Target, phage tail assembly protein: METVKLSKEYRFEDFEPVTELNLDLDNLKGSDILEVSDLLQSQGHVTVQTSLDHKVHVALAARCIGRPIEYLNGLPAKDFVKVCQKVQNFLLS

Starting minibinder: SREELQRQIDANLREPAEYAAEVIEILQNTPPDEDYLELVDALEQYMEALEELAEQKGSPEVKQLVEEIGELFRPFREEVEREAQQ

Computed backbone of the complex, before any changes:
């Protein structure tokens, strides 16, 4: 379980406000990666290397927290970078 | 064709390269917090992986782009390290 402490309380639509996000990265499966790749390809995105692709990172993070990708895209920029960095570190390790 | 594959590879190296440049700018304009050094270290790992992949697979144009971003990153990282030692 990777925890990202947010810079301030985050509110998005009808979701409960939070001050941290808990990414259960260890429960990601190969099927999650394939499904994210299929989703992004359906949107016209081509990925050469998943470990460097921030669109892959944010999509996997959204799966970890059970939220739409738009939830993460609404984060303050520095919190967004923290989330993507946690996924990147997991994929590079 | 080989030319089409190379164009796809270059496009998919250019996007992470441009993202890295954006992250550098974000971090330069953000007050440091408890996670700042970890983010800079993660960006360094990202840059190292990007540089290796560009050298292995990139066209000369993409290699130059990644090198230029590395030249932006290096002084930034040196400044972060200097400030952390004060």
């Amino acid at each position: 379980m990777e925890t990202v402490k947010l810079s301030k309380e985050y509110r998005f639509e009808d979701f409960e406000p939070v001050t941290e996000l808990n990414l259960d990265l260890d429960n990601l499966k190969g099927s999650d990666i394939l499904e994210v790749s299929d989703l992004l390809q359906s949107q016209g995105h081509v990925t050469v290397q998943t470990s460097l692709d921030h669109k892959v990172h944010v999509a996997l993070a959204a799966r970890c927290i059970g939220r739409p990708i738009e939830y993460l895209n609404g984060l303050p920029a520095k919190d967004f970078v923290k989330v993507c960095q946690k996924v990147q570190n997991f994929l590079l390790s | 064709s080989r030319e089409e594959l190379q164009r796809q590879i270059d496009a998919n190296l250019r996007e992470p390269a441009e993202y890295a440049a954006e992250v550098i700018e974000i971090l330069q304009n953000t007050p440091p917090d408890e996670d700042y050094l970890e983010l800079v270290d993660a960006l360094e790992q990202y840059m190292e992986a990007l540089e290796e992949l560009a050298e292995q697979k990139g066209s000369p144009e993409v290699k130059q782009l990644v090198e230029e971003i590395g030249e932006l990153f290096r002084p930034f990282r040196e400044e972060v390290e200097r400030e952390a030692q004060q």

All structures and outcomes described here are model predictions, and none has been tested experimentally.

## Mutant 1: Ala42Tyr

Q: I'm tempted to drop Ala42Tyr from the panel. Would that mean missing a better predicted binder?

A: Yes, keep it; it is predicted to bind far better. Ala42, in the binder's second helix, touches target Gln85 and hydrogen bonds through its backbone to Gln88. Tyrosine gives up that bond but lies across target Val81, Cys84, Gln85 and Gln88. The ring probably covers a stretch of target helix that a methyl group leaves open. This mutant becomes the baseline.

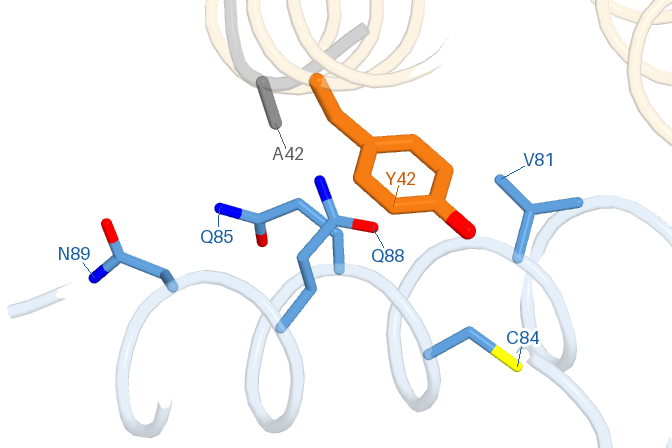
Ala42Tyr, with the old side chain in gray, the new one in orange and target Val81, Cys84, Gln85 and Gln88 in blue. Throughout, dashed lines are the polar contacts of just the one model drawn; a bond that most other predictions lack is treated as absent in the text.

## Mutant 2: Thr30Ser

Q: We are deciding which designs to keep, so should we expect Thr30Ser to bind worse than the baseline?

A: No, the prediction is about the same. Thr30, in a binder loop, hydrogen bonds to target Lys78, whereas serine simply rests against it. That bond seems to contribute little by itself. The baseline keeps threonine.

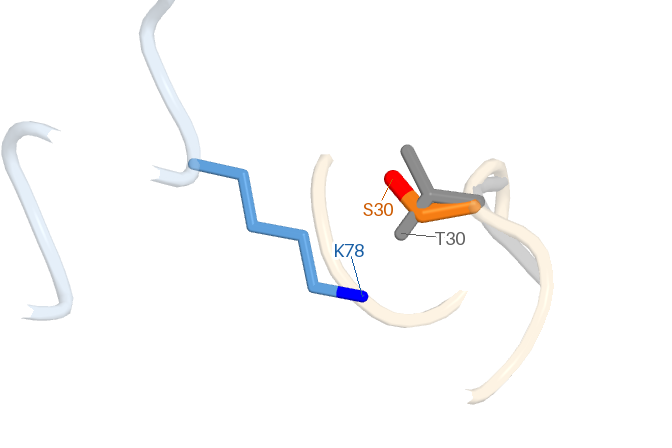
Thr30Ser beside target Lys78.

## Mutant 3: Tyr19Phe

Q: Would Tyr19Phe be a gain or a loss for predicted binding?

A: A loss. Either ring, projecting from the binder's first helix, leans on target His54. The change removes only a hydroxyl, which may suit the polar surroundings of a histidine, but the contacts show no specific role for it. Tyr19 stays.

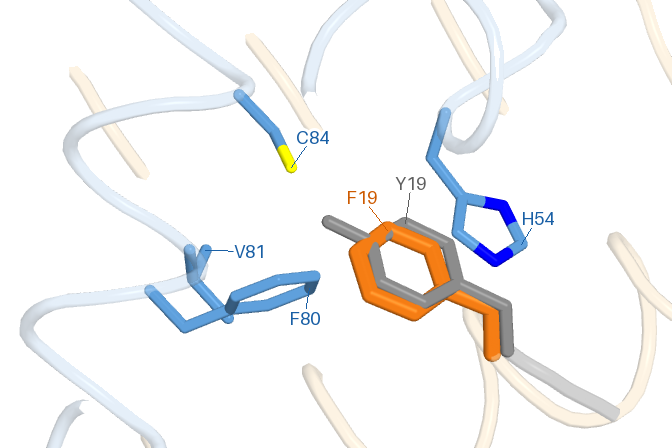
Tyr19Phe with target His54, Phe80, Val81 and Cys84.

## Mutant 4: Leu50Lys

Q: Should I expect Leu50Lys to boost binding?

A: No, expect a large decline. Leu50, in the binder's second helix, only grazes target Leu52. Lysine hydrogen bonds to target Gln49 and the backbone of Leu52, so on paper it does more. Those bonds may not repay the cost of taking a charge out of water, or leucine may be needed for the binder's own fold.

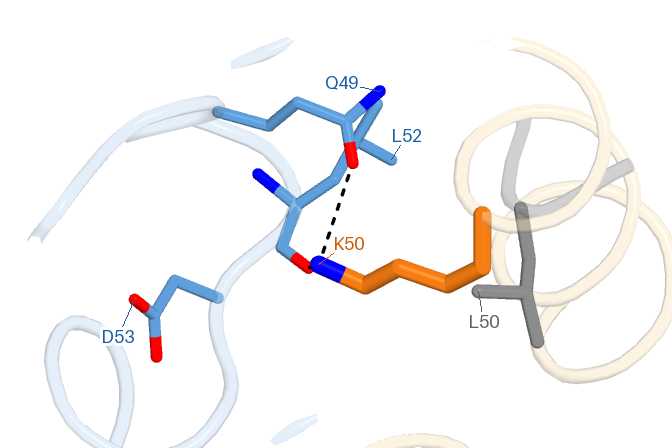
Leu50Lys near target Gln49, Leu52 and Asp53.

## Mutant 5: Asp35Gln

Q: If I drop Asp35Gln, am I likely to miss a better binder?

A: No, drop it; predicted binding declines sharply. Asp35, early in the binder's second helix, forms a salt bridge with target Lys82. Glutamine still touches that lysine and hydrogen bonds to it, but carries no charge. Binder Leu39 also loses contact with target Lys78. A neutral hydrogen bond appears to be a poor substitute for the charge pair.

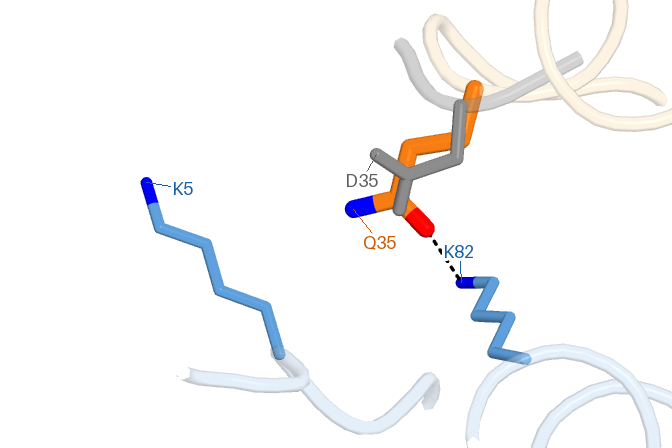
Asp35Gln with target Lys5 and Lys82.

## Mutant 6: Tyr42Phe

Q: As we choose what to keep, is Tyr42Phe expected to bind worse than the baseline?

A: Yes, the prediction is far worse. Phenylalanine at binder position 42 stays against target Gln85 and Gln88 but loses Val81 and Cys84. An aromatic ring alone is therefore not enough. The tyrosine hydroxyl has no identified hydrogen bond to the target, yet it may help seat the ring across the whole patch.

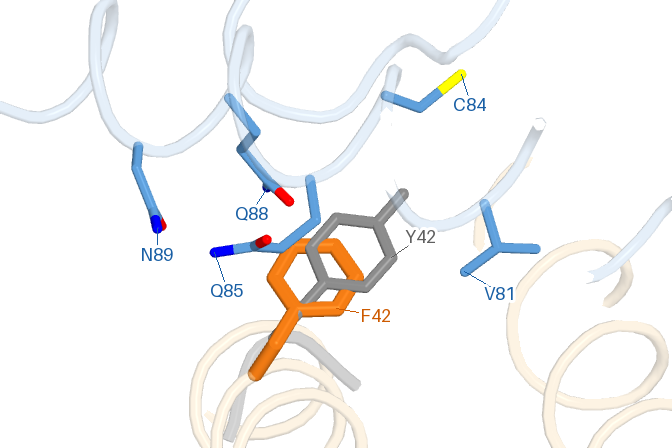
Tyr42Phe against target Val81, Cys84, Gln85 and Gln88.

## Mutant 7: Lys57Leu

Q: Is Lys57Leu a gain or a loss for modelled binding?

A: A loss. Lys57, far along the binder's second helix, only brushes target Val48, and leucine does no more. Putting a hydrophobic side chain near a hydrophobic target residue produces no firmer contact here, and such marginal contacts do not explain the decline.

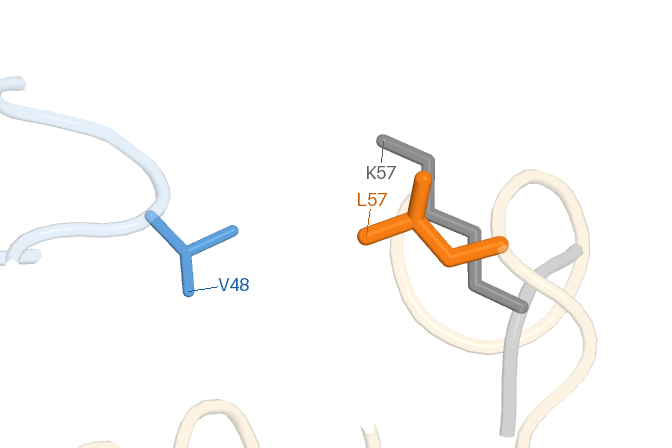
Lys57Leu near target Val48, with the old binder laid onto the new pose.

## Mutant 8: Arg74Lys

Q: Should I expect a boost in binding from Arg74Lys?

A: No, expect a steep decline. Position 74 is in the binder's third helix, where neither side chain keeps lasting contact with the target. Elsewhere, binder Tyr42 loses target Val81, and binder Leu39 loses target Lys78. Arginine may support the binder's fold, but no direct contact accounts for the result.

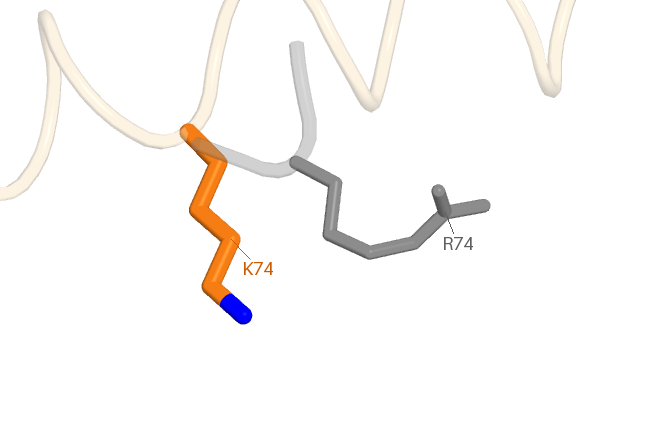
Arg74Lys, with no target residue close enough to be drawn.

## Mutant 9: Lys57Phe

Q: Suppose I leave Lys57Phe off the panel. Would I lose a better predicted binder?

A: No, leave it off; computed binding declines. The light touch of binder Lys57 on target Val48 disappears, and phenylalanine finds no consistent partner. Both hydrophobic replacements fare worse than lysine, perhaps because this position is mostly exposed to water.

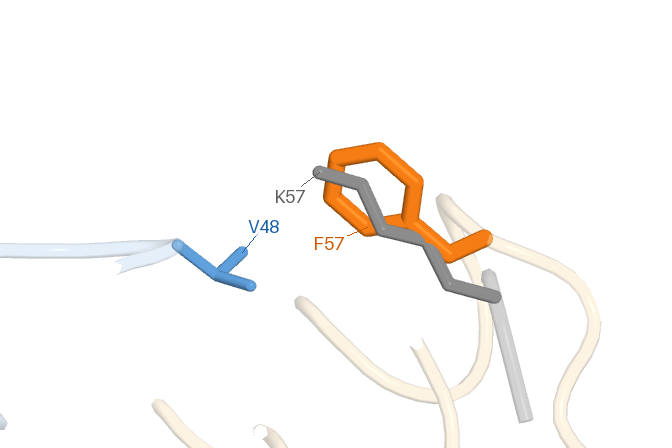
Lys57Phe with target Val48.

## Mutant 10: Glu34Tyr

Q: Before we decide on Glu34Tyr, is it predicted to bind worse than the baseline?

A: Yes, far worse in the model. Glu34, in the loop before the binder's second helix, makes only glancing contact with target Lys5. With tyrosine, the binder cannot be placed reliably on the target, so there are no new contacts to interpret. The lost negative charge may matter near the target's lysines.

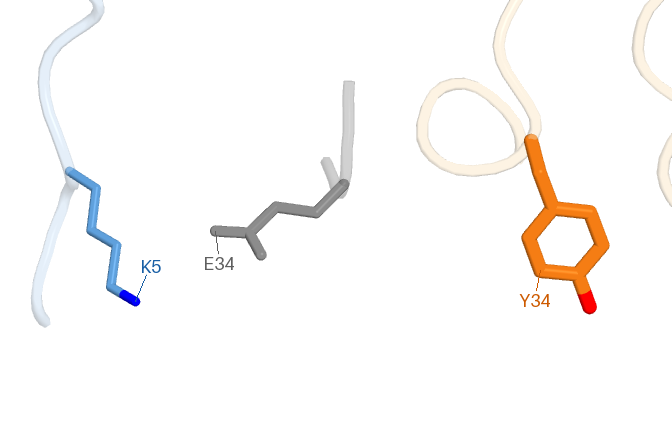
Glu34Tyr near target Lys5, with the mutant laid onto the baseline's pose.

## Mutant 11: Asn12Asp

Q: Would Asn12Asp count as a gain or a loss for computed binding?

A: A loss. Asn12, in the binder's first helix, touches target Val46 and hydrogen bonds to its backbone. Aspartate sits against target Val46 and Val48 without that bond. The two side chains have similar shapes, so the likely difference is the amide, which can donate a hydrogen bond where a carboxylate cannot.

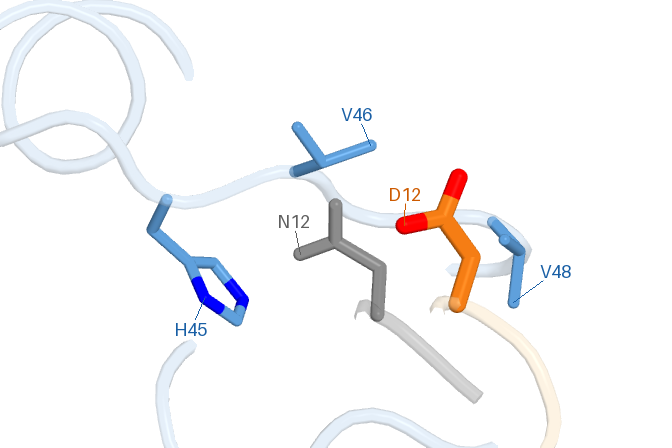
Asn12Asp beside target His45, Val46 and Val48.

## Mutant 12: Asp35Phe

Q: Is Asp35Phe likely to boost binding in the model?

A: No, expect a decline. Phenylalanine lies against target Lys78 and Lys82, but the salt bridge to Lys82 is gone, as is the one from binder Asp33 to target Lys78. As with glutamine, the inference is that touching the lysines does not replace complementing their charge.

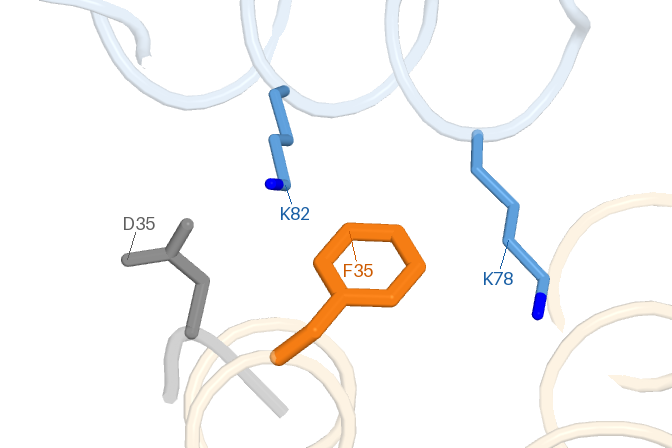
Asp35Phe with target Lys78 and Lys82.

## Mutant 13: Ile26Ser

Q: I'm thinking of dropping Ile26Ser. Would that cost me a better predicted binder?

A: No, drop it; modelled binding falls a long way. Ile26, in the binder's first helix, nestles against target Ala77 and Lys78, which serine hardly reaches. Binder Tyr42 also loses target Cys84. A small polar side chain probably leaves this nonpolar contact unfilled.

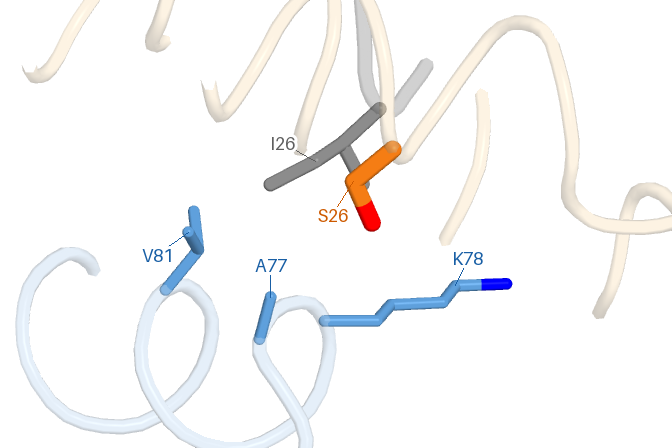
Ile26Ser facing target Ala77, Lys78 and Val81.

## Mutant 14: Glu34Ser

Q: For our selection, should we expect Glu34Ser to bind worse than the baseline?

A: Yes, it is predicted to be far worse. Binder Glu34 only skims target Lys5, yet serine, like tyrosine, leaves the binder's placement uncertain. Since a small and a large neutral side chain behave alike, loss of the glutamate is a likelier cause than bulk. Charge or loop shape could be involved; the contacts do not settle it.

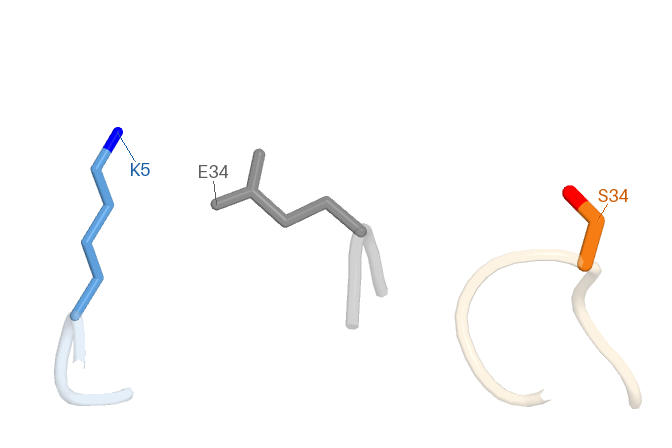
Glu34Ser near target Lys5, with the mutant laid onto the baseline's pose.

## Mutant 15: Ile26Trp

Q: Would Ile26Trp be a gain or a loss for predicted binding?

A: A large loss. Tryptophan keeps isoleucine's contact with target Lys78 but loses Ala77. In the nearby binder loop, Thr30 and Pro31 lose their hydrogen bonds to target Lys78, and Asp33 its salt bridge to target Lys82. The ring may be too bulky for this spot, just as serine seems too small.

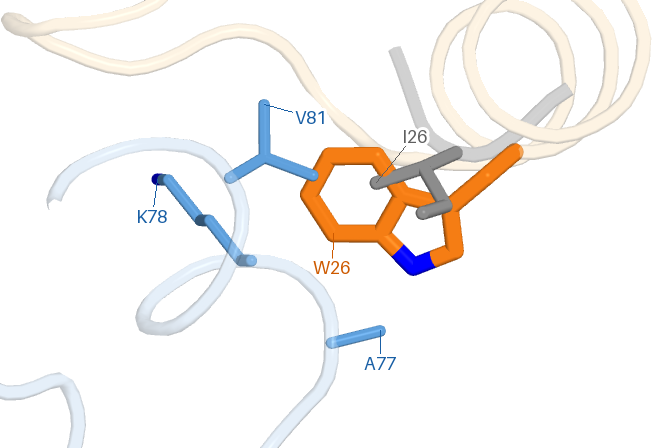
Ile26Trp facing target Ala77, Lys78 and Val81.

## Mutant 16: Glu15Thr

Q: Can I expect Glu15Thr to boost binding?

A: No, a decline is predicted. Glu15, in the binder's first helix, runs alongside target Lys55 and forms a salt bridge with it. Threonine manages only a faint contact with target His54. Short and neutral, it presumably lacks both the reach and the charge to engage the lysine.

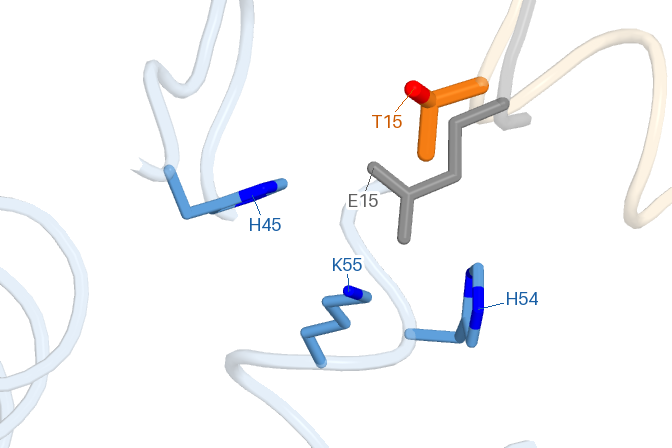
Glu15Thr with target His45, His54 and Lys55.

## Mutant 17: Tyr46Lys

Q: Would dropping Tyr46Lys from the panel mean missing a better predicted binder?

A: Yes, keep it; it is expected to bind better. Tyr46, in the binder's second helix, rests on target Leu52 and hydrogen bonds to His54. Lysine instead hydrogen bonds to the backbone of target Leu52 and to Gln88, linking a target loop and helix. Binder Gln45 also bonds to target Gln88, and binder Tyr19 gains contact with target Phe80 and Val81. A slimmer, flexible donor may let the surfaces settle together. The baseline is now Ala42Tyr/Tyr46Lys.

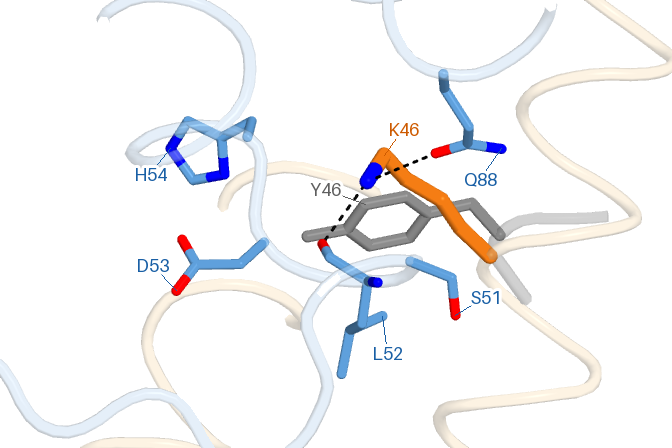
Tyr46Lys among target Leu52, Asp53, His54 and Gln88.

## Mutant 18: Ile26Val

Q: In weighing Ile26Val, should we expect it to bind worse than the baseline?

A: Yes, the prediction is worse. Valine touches target Ala77 and Lys78, as isoleucine does, while binder Tyr19 loses target Val81. Being a carbon shorter, valine may fill the space less snugly. Together with serine and tryptophan, it suggests that this site is particular about size. Ile26 stays.

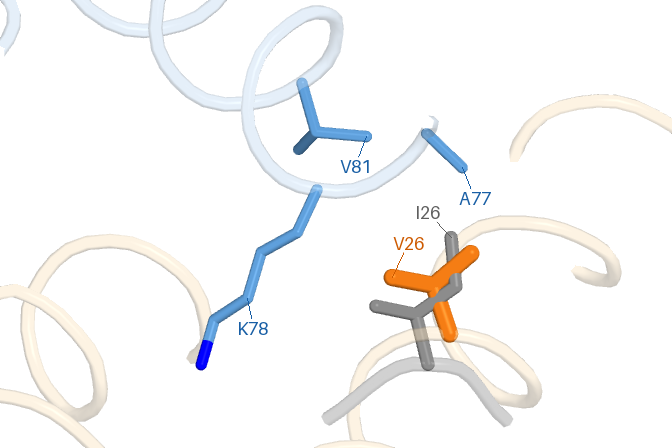
Ile26Val facing target Ala77, Lys78 and Val81.

## Mutant 19: Pro16Leu

Q: Is Pro16Leu a gain or a loss for modelled binding?

A: A gain. Pro16, within the binder's first helix, scarcely meets target His54, whereas leucine sits against target Asp53. Binder Ile9 now reaches target Val48, and binder Asn12 touches target Thr47 and hydrogen bonds to the Val48 backbone, although binder Gln45 loses its bond to target Gln88. Proline disturbs helices, so its removal may matter as much as the new side chain. The change joins the baseline.

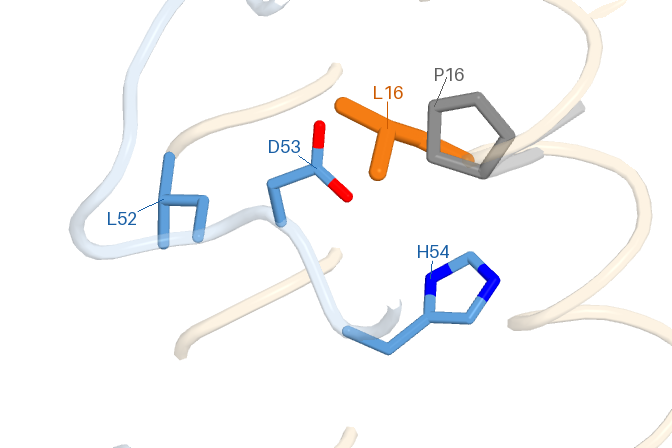
Pro16Leu beside target Leu52, Asp53 and His54.

## What this target wants

The best design, Pro16Leu/Ala42Tyr/Tyr46Lys, is predicted to bind far better than the starting one, and its interface is modelled with confidence.

Final sequence: SREELQRQIDANLRELAEYAAEVIEILQNTPPDEDYLELVDYLEQKMEALEELAEQKGSPEVKQLVEEIGELFRPFREEVEREAQQ

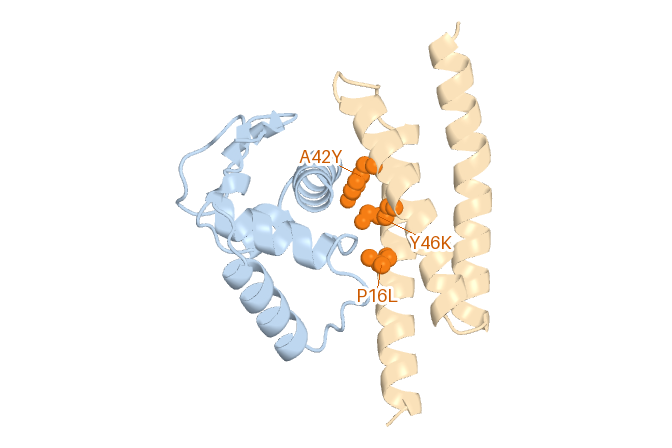
The whole final complex, with the target in pale blue, the binder in pale orange and the Pro16Leu/Ala42Tyr/Tyr46Lys side chains as orange spheres.

Along the target helix from Ala77 to Gln88, the predictions favor closely fitted side chains. The binder does best with tyrosine at 42 and at 19, where phenylalanine falls short, and with isoleucine at 26, where smaller and larger replacements lose ground.

Toward the target loop around Val46 to Asp53, they favor hydrogen bond donors that reach the backbone, namely binder Asn12 and Lys46, along with leucine in place of proline at 16. Opposite the target's lysines, they favor acidic binder residues: Glu15 for Lys55, Asp35 for Lys82 and Glu34 near Lys5. Binder Asp33 also pairs with target Lys78 and Lys82, though no mutant tests it.

The predictions argue against neutralizing binder positions 15, 34 or 35, putting a charge at 12 or 50, and making 57 hydrophobic. They also favor keeping Arg74, which shows that a residue with no lasting target contact is not necessarily free to change.